# A nanobody against a bacterial DUF4242 domain-containing protein

The target, a DUF4242 domain-containing protein from bacteria: MPRYLIERTFPDGLNLPMNDIGATALGGIIMRNAEKGVTWVQSFVSPDKSKSFCIYDSPSPEAIRSTAQKNSLPVDKITEVRVLDPYFYR

The starting nanobody, numbered sequentially rather than by an antibody scheme: QVQLQESGGGLVQAGGSLRLSCAASAAISGAEVTGWYRQAPGKERAAAAAAYGPNYTWAADSVKGRFTISRDNAKNTVYLQMNSLKPEDTAVYYCAAFDISSPRGDYWGQGTQVTVSS

Co-folded model of the target and the binder:
Amino acid sequence: MPRYLIERTFPDGLNLPMNDIGATALGGIIMRNAEKGVTWVQSFVSPDKSKSFCIYDSPSPEAIRSTAQKNSLPVDKITEVRVLDPYFYR
Amino acid sequence: QVQLQESGGGLVQAGGSLRLSCAASAAISGAEVTGWYRQAPGKERAAAAAAYGPNYTWAADSVKGRFTISRDNAKNTVYLQMNSLKPEDTAVYYCAAFDISSPRGDYWGQGTQVTVSS
């Protein structure tokens, strides 16, 4: 399964609190992504919450754009990537 | 500017049912979570049930199987169906809506009282 890096900009800031509301949003996003074979791996969020860098496994960039549209999430750029992990080399 | 208004609260006997409604003054944009919080006397406000969009829902363990949240987007209305009510469900119930893309999209209603007598 190809892996992608998705860059997103949130002009007003990402609002994903560490509580049941945030968990509900995340669960719903995961469910909608799964309908297109898109699996969330990990995300990184800037300290001011204005940008996110999400790692997804997906059959295509088109599937990622389709699920982002359904989730009303912005997509600035999608880049196919591969893993380099220091543990693999030591 | 979205305003939320709850209705449907009142006095009910234990084992009974109520349906709360929350009307929004406009459609809530973006990826949104809608939910019902409750605050019992002397307790902190806590989430009872929530929904992400039309299809994904959650309920707290204390109400799971008894409370069902639903949403009618055409009417900009969120519902809480409360069945098998217990005296411990007595609280002020608040409707809320949150947009995960913007903290400026957080809205709260004024609350509606639910009282469950034994």

All structures and binding effects described here came from computation, not measurement.

## Binder side chains along the target helix

The Y56->Q design was predicted to bind much less strongly than the starting nanobody. In the binder's CDR2, Y56 had lain against T24, G27, G28 and M31 of the target helix, whereas the glutamine variant could not be placed reliably. Glycines leave a helix surface open to a flat ring, and a flexible, polar side chain was probably a poor substitute.

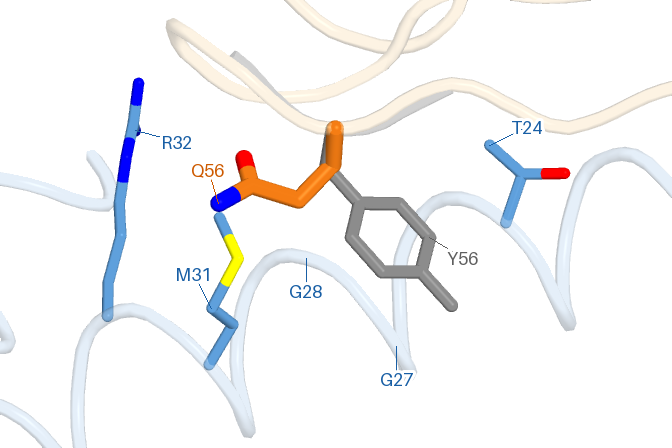
Y56->Q laid onto the earlier pose near target T24, G27, G28 and M31, with the old side chain gray, the new one orange and target residues blue. Each close-up shows one of several predicted models, with close polar atoms joined by dashes; some don't hold up in repeat predictions, and the text doesn't count them.

In terms of predicted binding, E32->K/F98->Y was a large step backward from the working design, still the starting sequence. Binder E32 in CDR1 had made no steady contact, while F98 in CDR3 had rested on target I21. No dependable pose emerged, so the effects of the charge reversal and the added hydroxyl could not be separated.

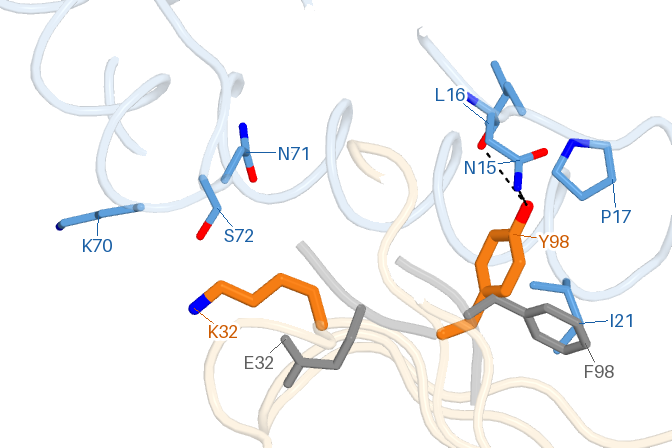
E32->K/F98->Y, shown with target N15, P17, I21 and N71.

With Y52->W/Y56->T, modelled affinity was far lower than that of the working design. Binder Y52 had covered target T24, A25, G28, I29 and R32 and hydrogen-bonded to N71. The variant's placement was uncertain. Tryptophan may have been too bulky for that site, or threonine too small to replace the ring at binder position 56.

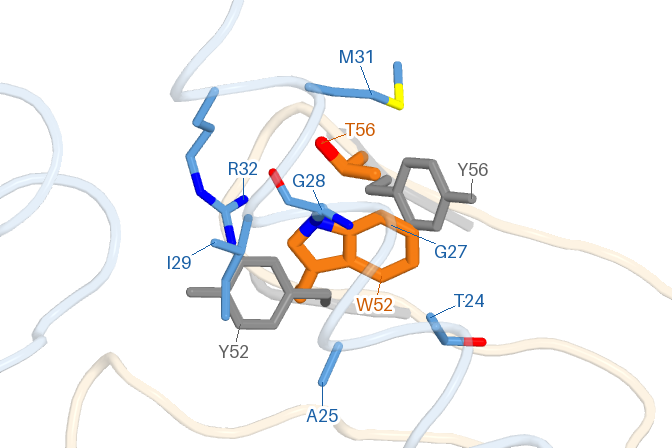
Y52->W/Y56->T, shown with target T24, G28, I29, M31 and R32.

## CDR3 and the surroundings of target F10

Computationally, the binder carrying D99->N/S101->V bound favorably compared with the working design, and took its place. Binder N99 kept the backbone hydrogen bond to target N15, V101 lay against target F10 as serine had, and the neighboring S102 gained a hydrogen bond to target D12. Valine plausibly suited the phenyl ring better, and removing a negative charge may have helped near the acidic D12, but neither change was tested alone.

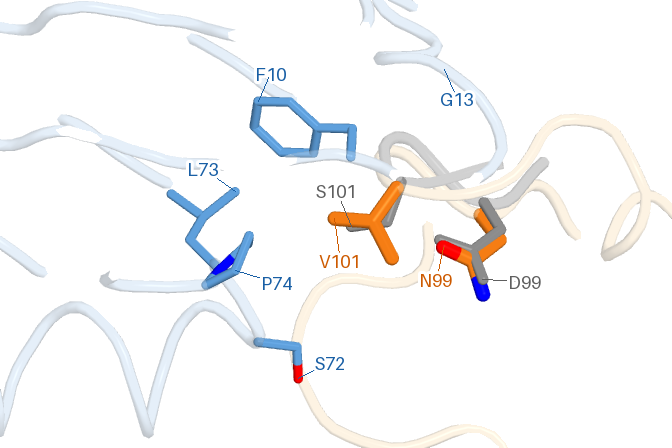
D99->N/S101->V, shown with target F10, G13, L73 and P74.

In the F98->L/S102->Y design, the predicted interaction was greatly weakened. Binder F98 had contacted target I21, and S102 had sat against target D12 and hydrogen-bonded to it. The model found no convincing arrangement for the variant. Losing a ring at the first position or crowding the loop with one at the second could each have been responsible.

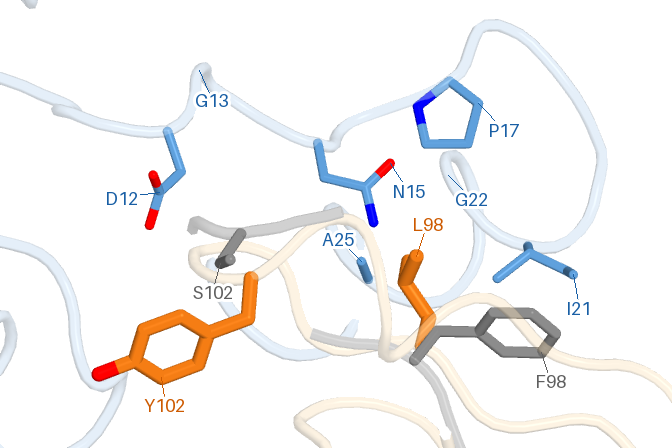
F98->L/S102->Y, shown with target D12, G13, P17 and I21.

For Y56->S/V101->R, computed binding deteriorated relative to the working design. The nanobody adopted a different pose, in which S56 hydrogen-bonded to target D20 and touched A23, away from the tyrosine's former site. Binder R101 found no steady partner, whereas valine had met target F10. The new polar bond apparently did not make up for the lost packing.

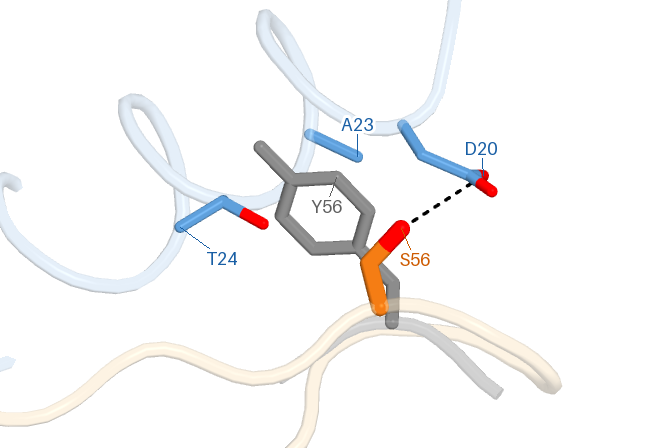
Y56->S near target D20, A23 and T24, with the old binder laid onto the new pose.

## The patch around target I21 and the adjoining loop

The V33->L/F98->Y design seemed, in the model, to bind more strongly, and it became the working design. In CDR1, binder V33 had by then touched only target A25, whereas the longer leucine also reached P17 and I21. Binder Y98 kept the contact with I21 and added P17. Nearby, binder A47 and A50 settled against I21, and framework Y37 hydrogen-bonded to target N19.

Together the changes appeared to enclose this nonpolar patch more fully. Since tyrosine was accommodated here, E32->K became the likelier cause of the earlier loss, although the surrounding sequence differed.

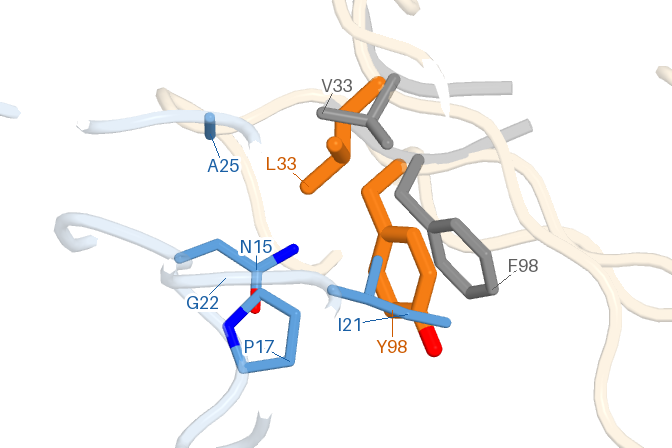
V33->L/F98->Y, shown with target P17, I21 and A25.

For predicted binding, A50->F/N99->S was a major step back from the working design. The methyl group of binder A50 in CDR2 had fitted against target I21 and T24, and N99 had bonded to target N15 through its backbone. The variant had no trustworthy pose. Serine could in principle keep a backbone bond, so crowding by phenylalanine was a plausible, though unisolated, cause.

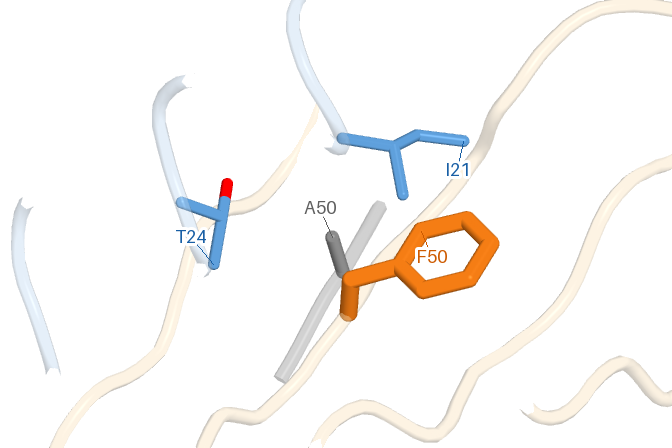
A50->F, shown with target I21 and T24.

The expected affinity of N99->W/I100->L was also far lower. Both binder positions had held target N15 through main-chain hydrogen bonds, and the new complex could not be modelled with confidence. Those contacts did not directly explain the loss, although a bulky indole or altered side-chain branching might have reshaped CDR3.

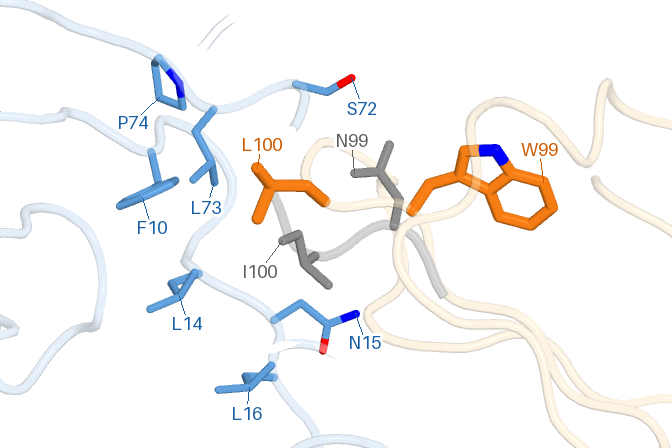
N99->W/I100->L laid onto the earlier pose, near target F10, L14, N15 and L16.

In the calculations, the binder carrying L33->M alone compared very unfavorably with the working design. Leucine had fitted among target P17, I21 and A25, while methionine left the binding mode unresolved. Both residues are hydrophobic, which suggested that the site depended on shape, preferring a compact, branched side chain to a long, flexible one.

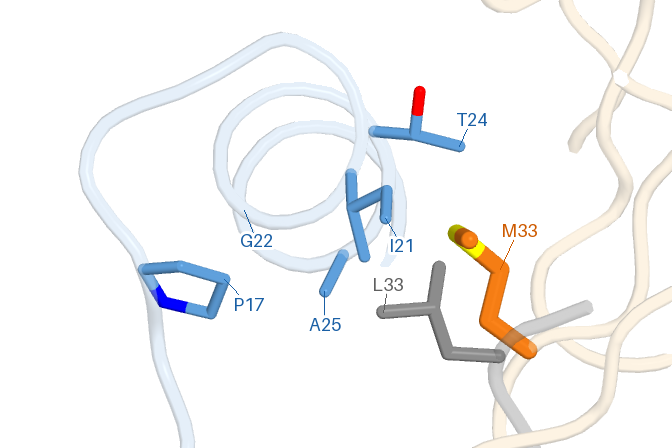
L33->M, shown with target P17, I21, T24 and A25.

With L33->V/D106->G, the modelled interaction was sharply weakened. Binder V33 touched target I21, T24 and A25 but fell short of P17, and glycine gave up the hydrogen bond from binder D106 to target N15. The binder also lost the Y37 bond to N19, the A47 contact with I21 and a salt bridge from its E32 to target R32. A new backbone bond from binder G30 to R32 evidently did not compensate.

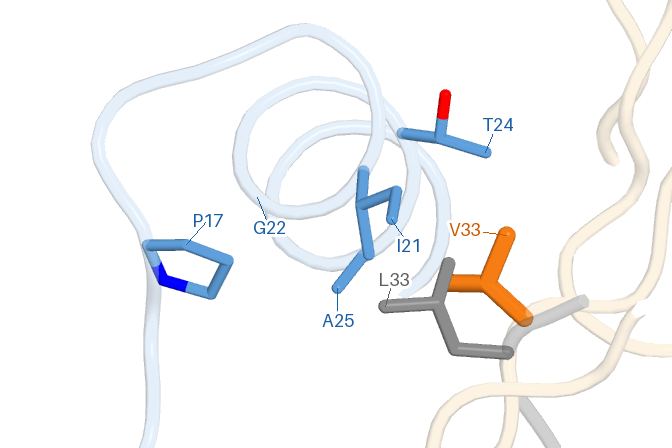
L33->V, shown with target P17, I21, T24 and A25.

## Target D12 to N15 and the neighboring surfaces

For P103->A, predicted binding improved, and the change was carried forward. Proline in the binder's CDR3 had simply leaned on target D12 and N15. Alanine still touched N15 and formed backbone-to-backbone hydrogen bonds with D12 and G13, while binder S102 gained backbone bonds to G13 and N15. Proline lacks an amide hydrogen and restricts the main chain, so its removal probably let the two loops pair more closely.

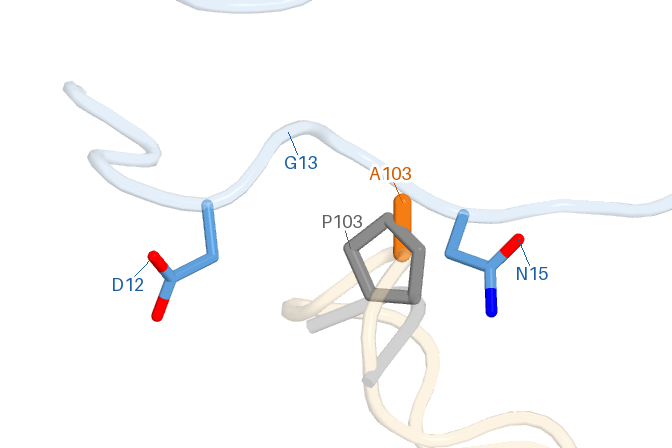
P103->A, shown with target D12, G13 and N15.

The L33->E/Y98->R design appeared to have much weaker computed binding than the working design. Binder L33 and Y98 had jointly covered target P17 and I21, and their charged replacements yielded no credible pose. Burying charges against these hydrocarbon side chains would likely cost hydration with little in return.

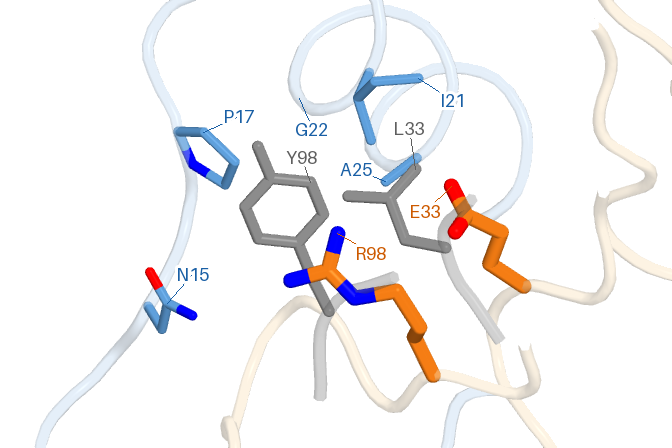
L33->E/Y98->R, shown with target P17, I21 and A25.

As modelled, A50->F/D106->H was a large setback for binding. Binder F50 kept contact with target I21 but not T24, which binder L33 now touched. H106 only grazed target N15, where aspartate had made a hydrogen bond. The binder's Y37 bond to N19 and A103 contact with N15 also disappeared. Phenylalanine at position 50 had now accompanied two steep losses, consistent with limited room there, though it was never tested alone.

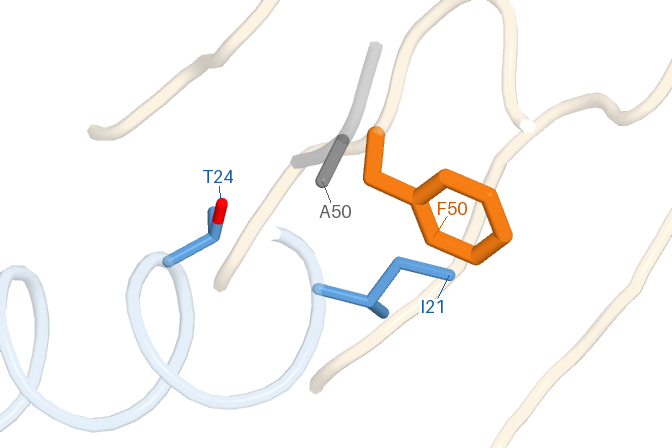
A50->F, shown with target I21 and T24.

The predicted affinity of N55->D/D106->S was higher, making it the working design. Binder S106 preserved the hydrogen bond to target N15 without a charge. In CDR2, D55 just brushed target M31, where asparagine had made no steady contact, and binder A103 lost its packing against N15. These small shifts did not clearly explain the gain or show which change produced it.

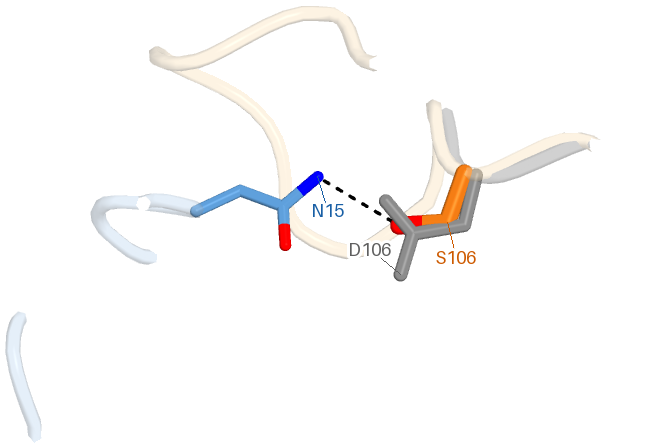
D106->S, shown with target N15.

Computationally, the binder carrying V101->F/S106->A fared far worse than the working design. Binder F101 extended beyond target F10 to L14, S72 and L73, and binder I100 reached L16. However, A106 could not form the side-chain hydrogen bond and scarcely met target N15. The binder also lost the N99 backbone bond to N15 and a salt bridge between its R104 and target D12. The extra nonpolar contact seemingly did not repay the loss of these polar links.

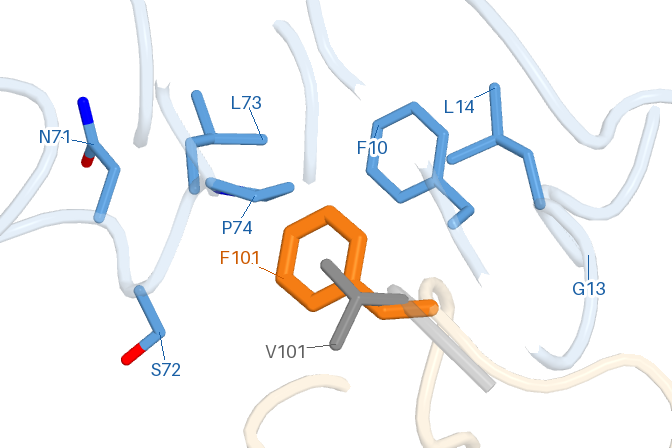
V101->F, shown with target F10, L14, S72 and L73.

## The interface as a whole

The best design carried V33->L/N55->D/F98->Y/D99->N/S101->V/P103->A/D106->S. It had a confidently modelled interface and was predicted to bind far better than the starting nanobody.

Its sequence: QVQLQESGGGLVQAGGSLRLSCAASAAISGAELTGWYRQAPGKERAAAAAAYGPDYTWAADSVKGRFTISRDNAKNTVYLQMNSLKPEDTAVYYCAAYNIVSARGSYWGQGTQVTVSS

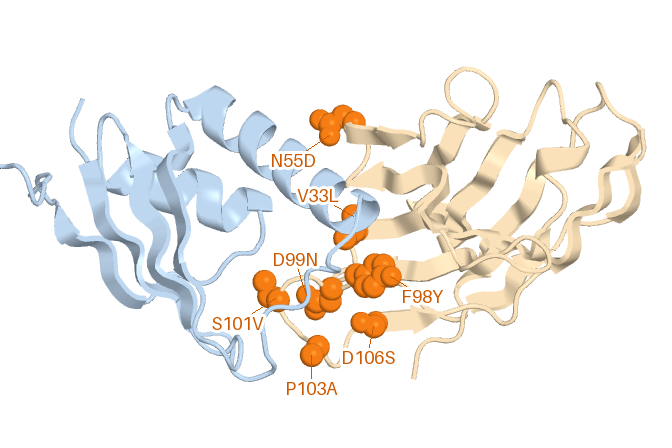
The final complex, with the target pale blue, the binder pale orange and side chains that differ from the start as orange spheres.

Along the target helix, the predictions favored tyrosines at binder positions 52 and 56, covering the face around G28, with binder E32 paired with target R32. Around target P17 and I21, they favored a branched leucine at binder position 33, an aromatic tyrosine at 98 and a small alanine at 50, with binder Y37 bonding to target N19.

At the target loop, the preferred CDR3 offered backbone hydrogen bonds to D12, G13 and N15, helped by alanine in place of proline at 103. It also placed a modest nonpolar valine at 101 against target F10, R104 opposite target D12, and a small hydrogen-bonding side chain at 106 beside target N15. Every design that gave up that last bond through a change at 106 fared much worse, although each carried a second change.

The predictions argued against small or polar replacements for binder Y56, charges over target P17 and I21, methionine at binder position 33, bulk at 50, and added packing at the expense of the hydrogen bonds to target N15.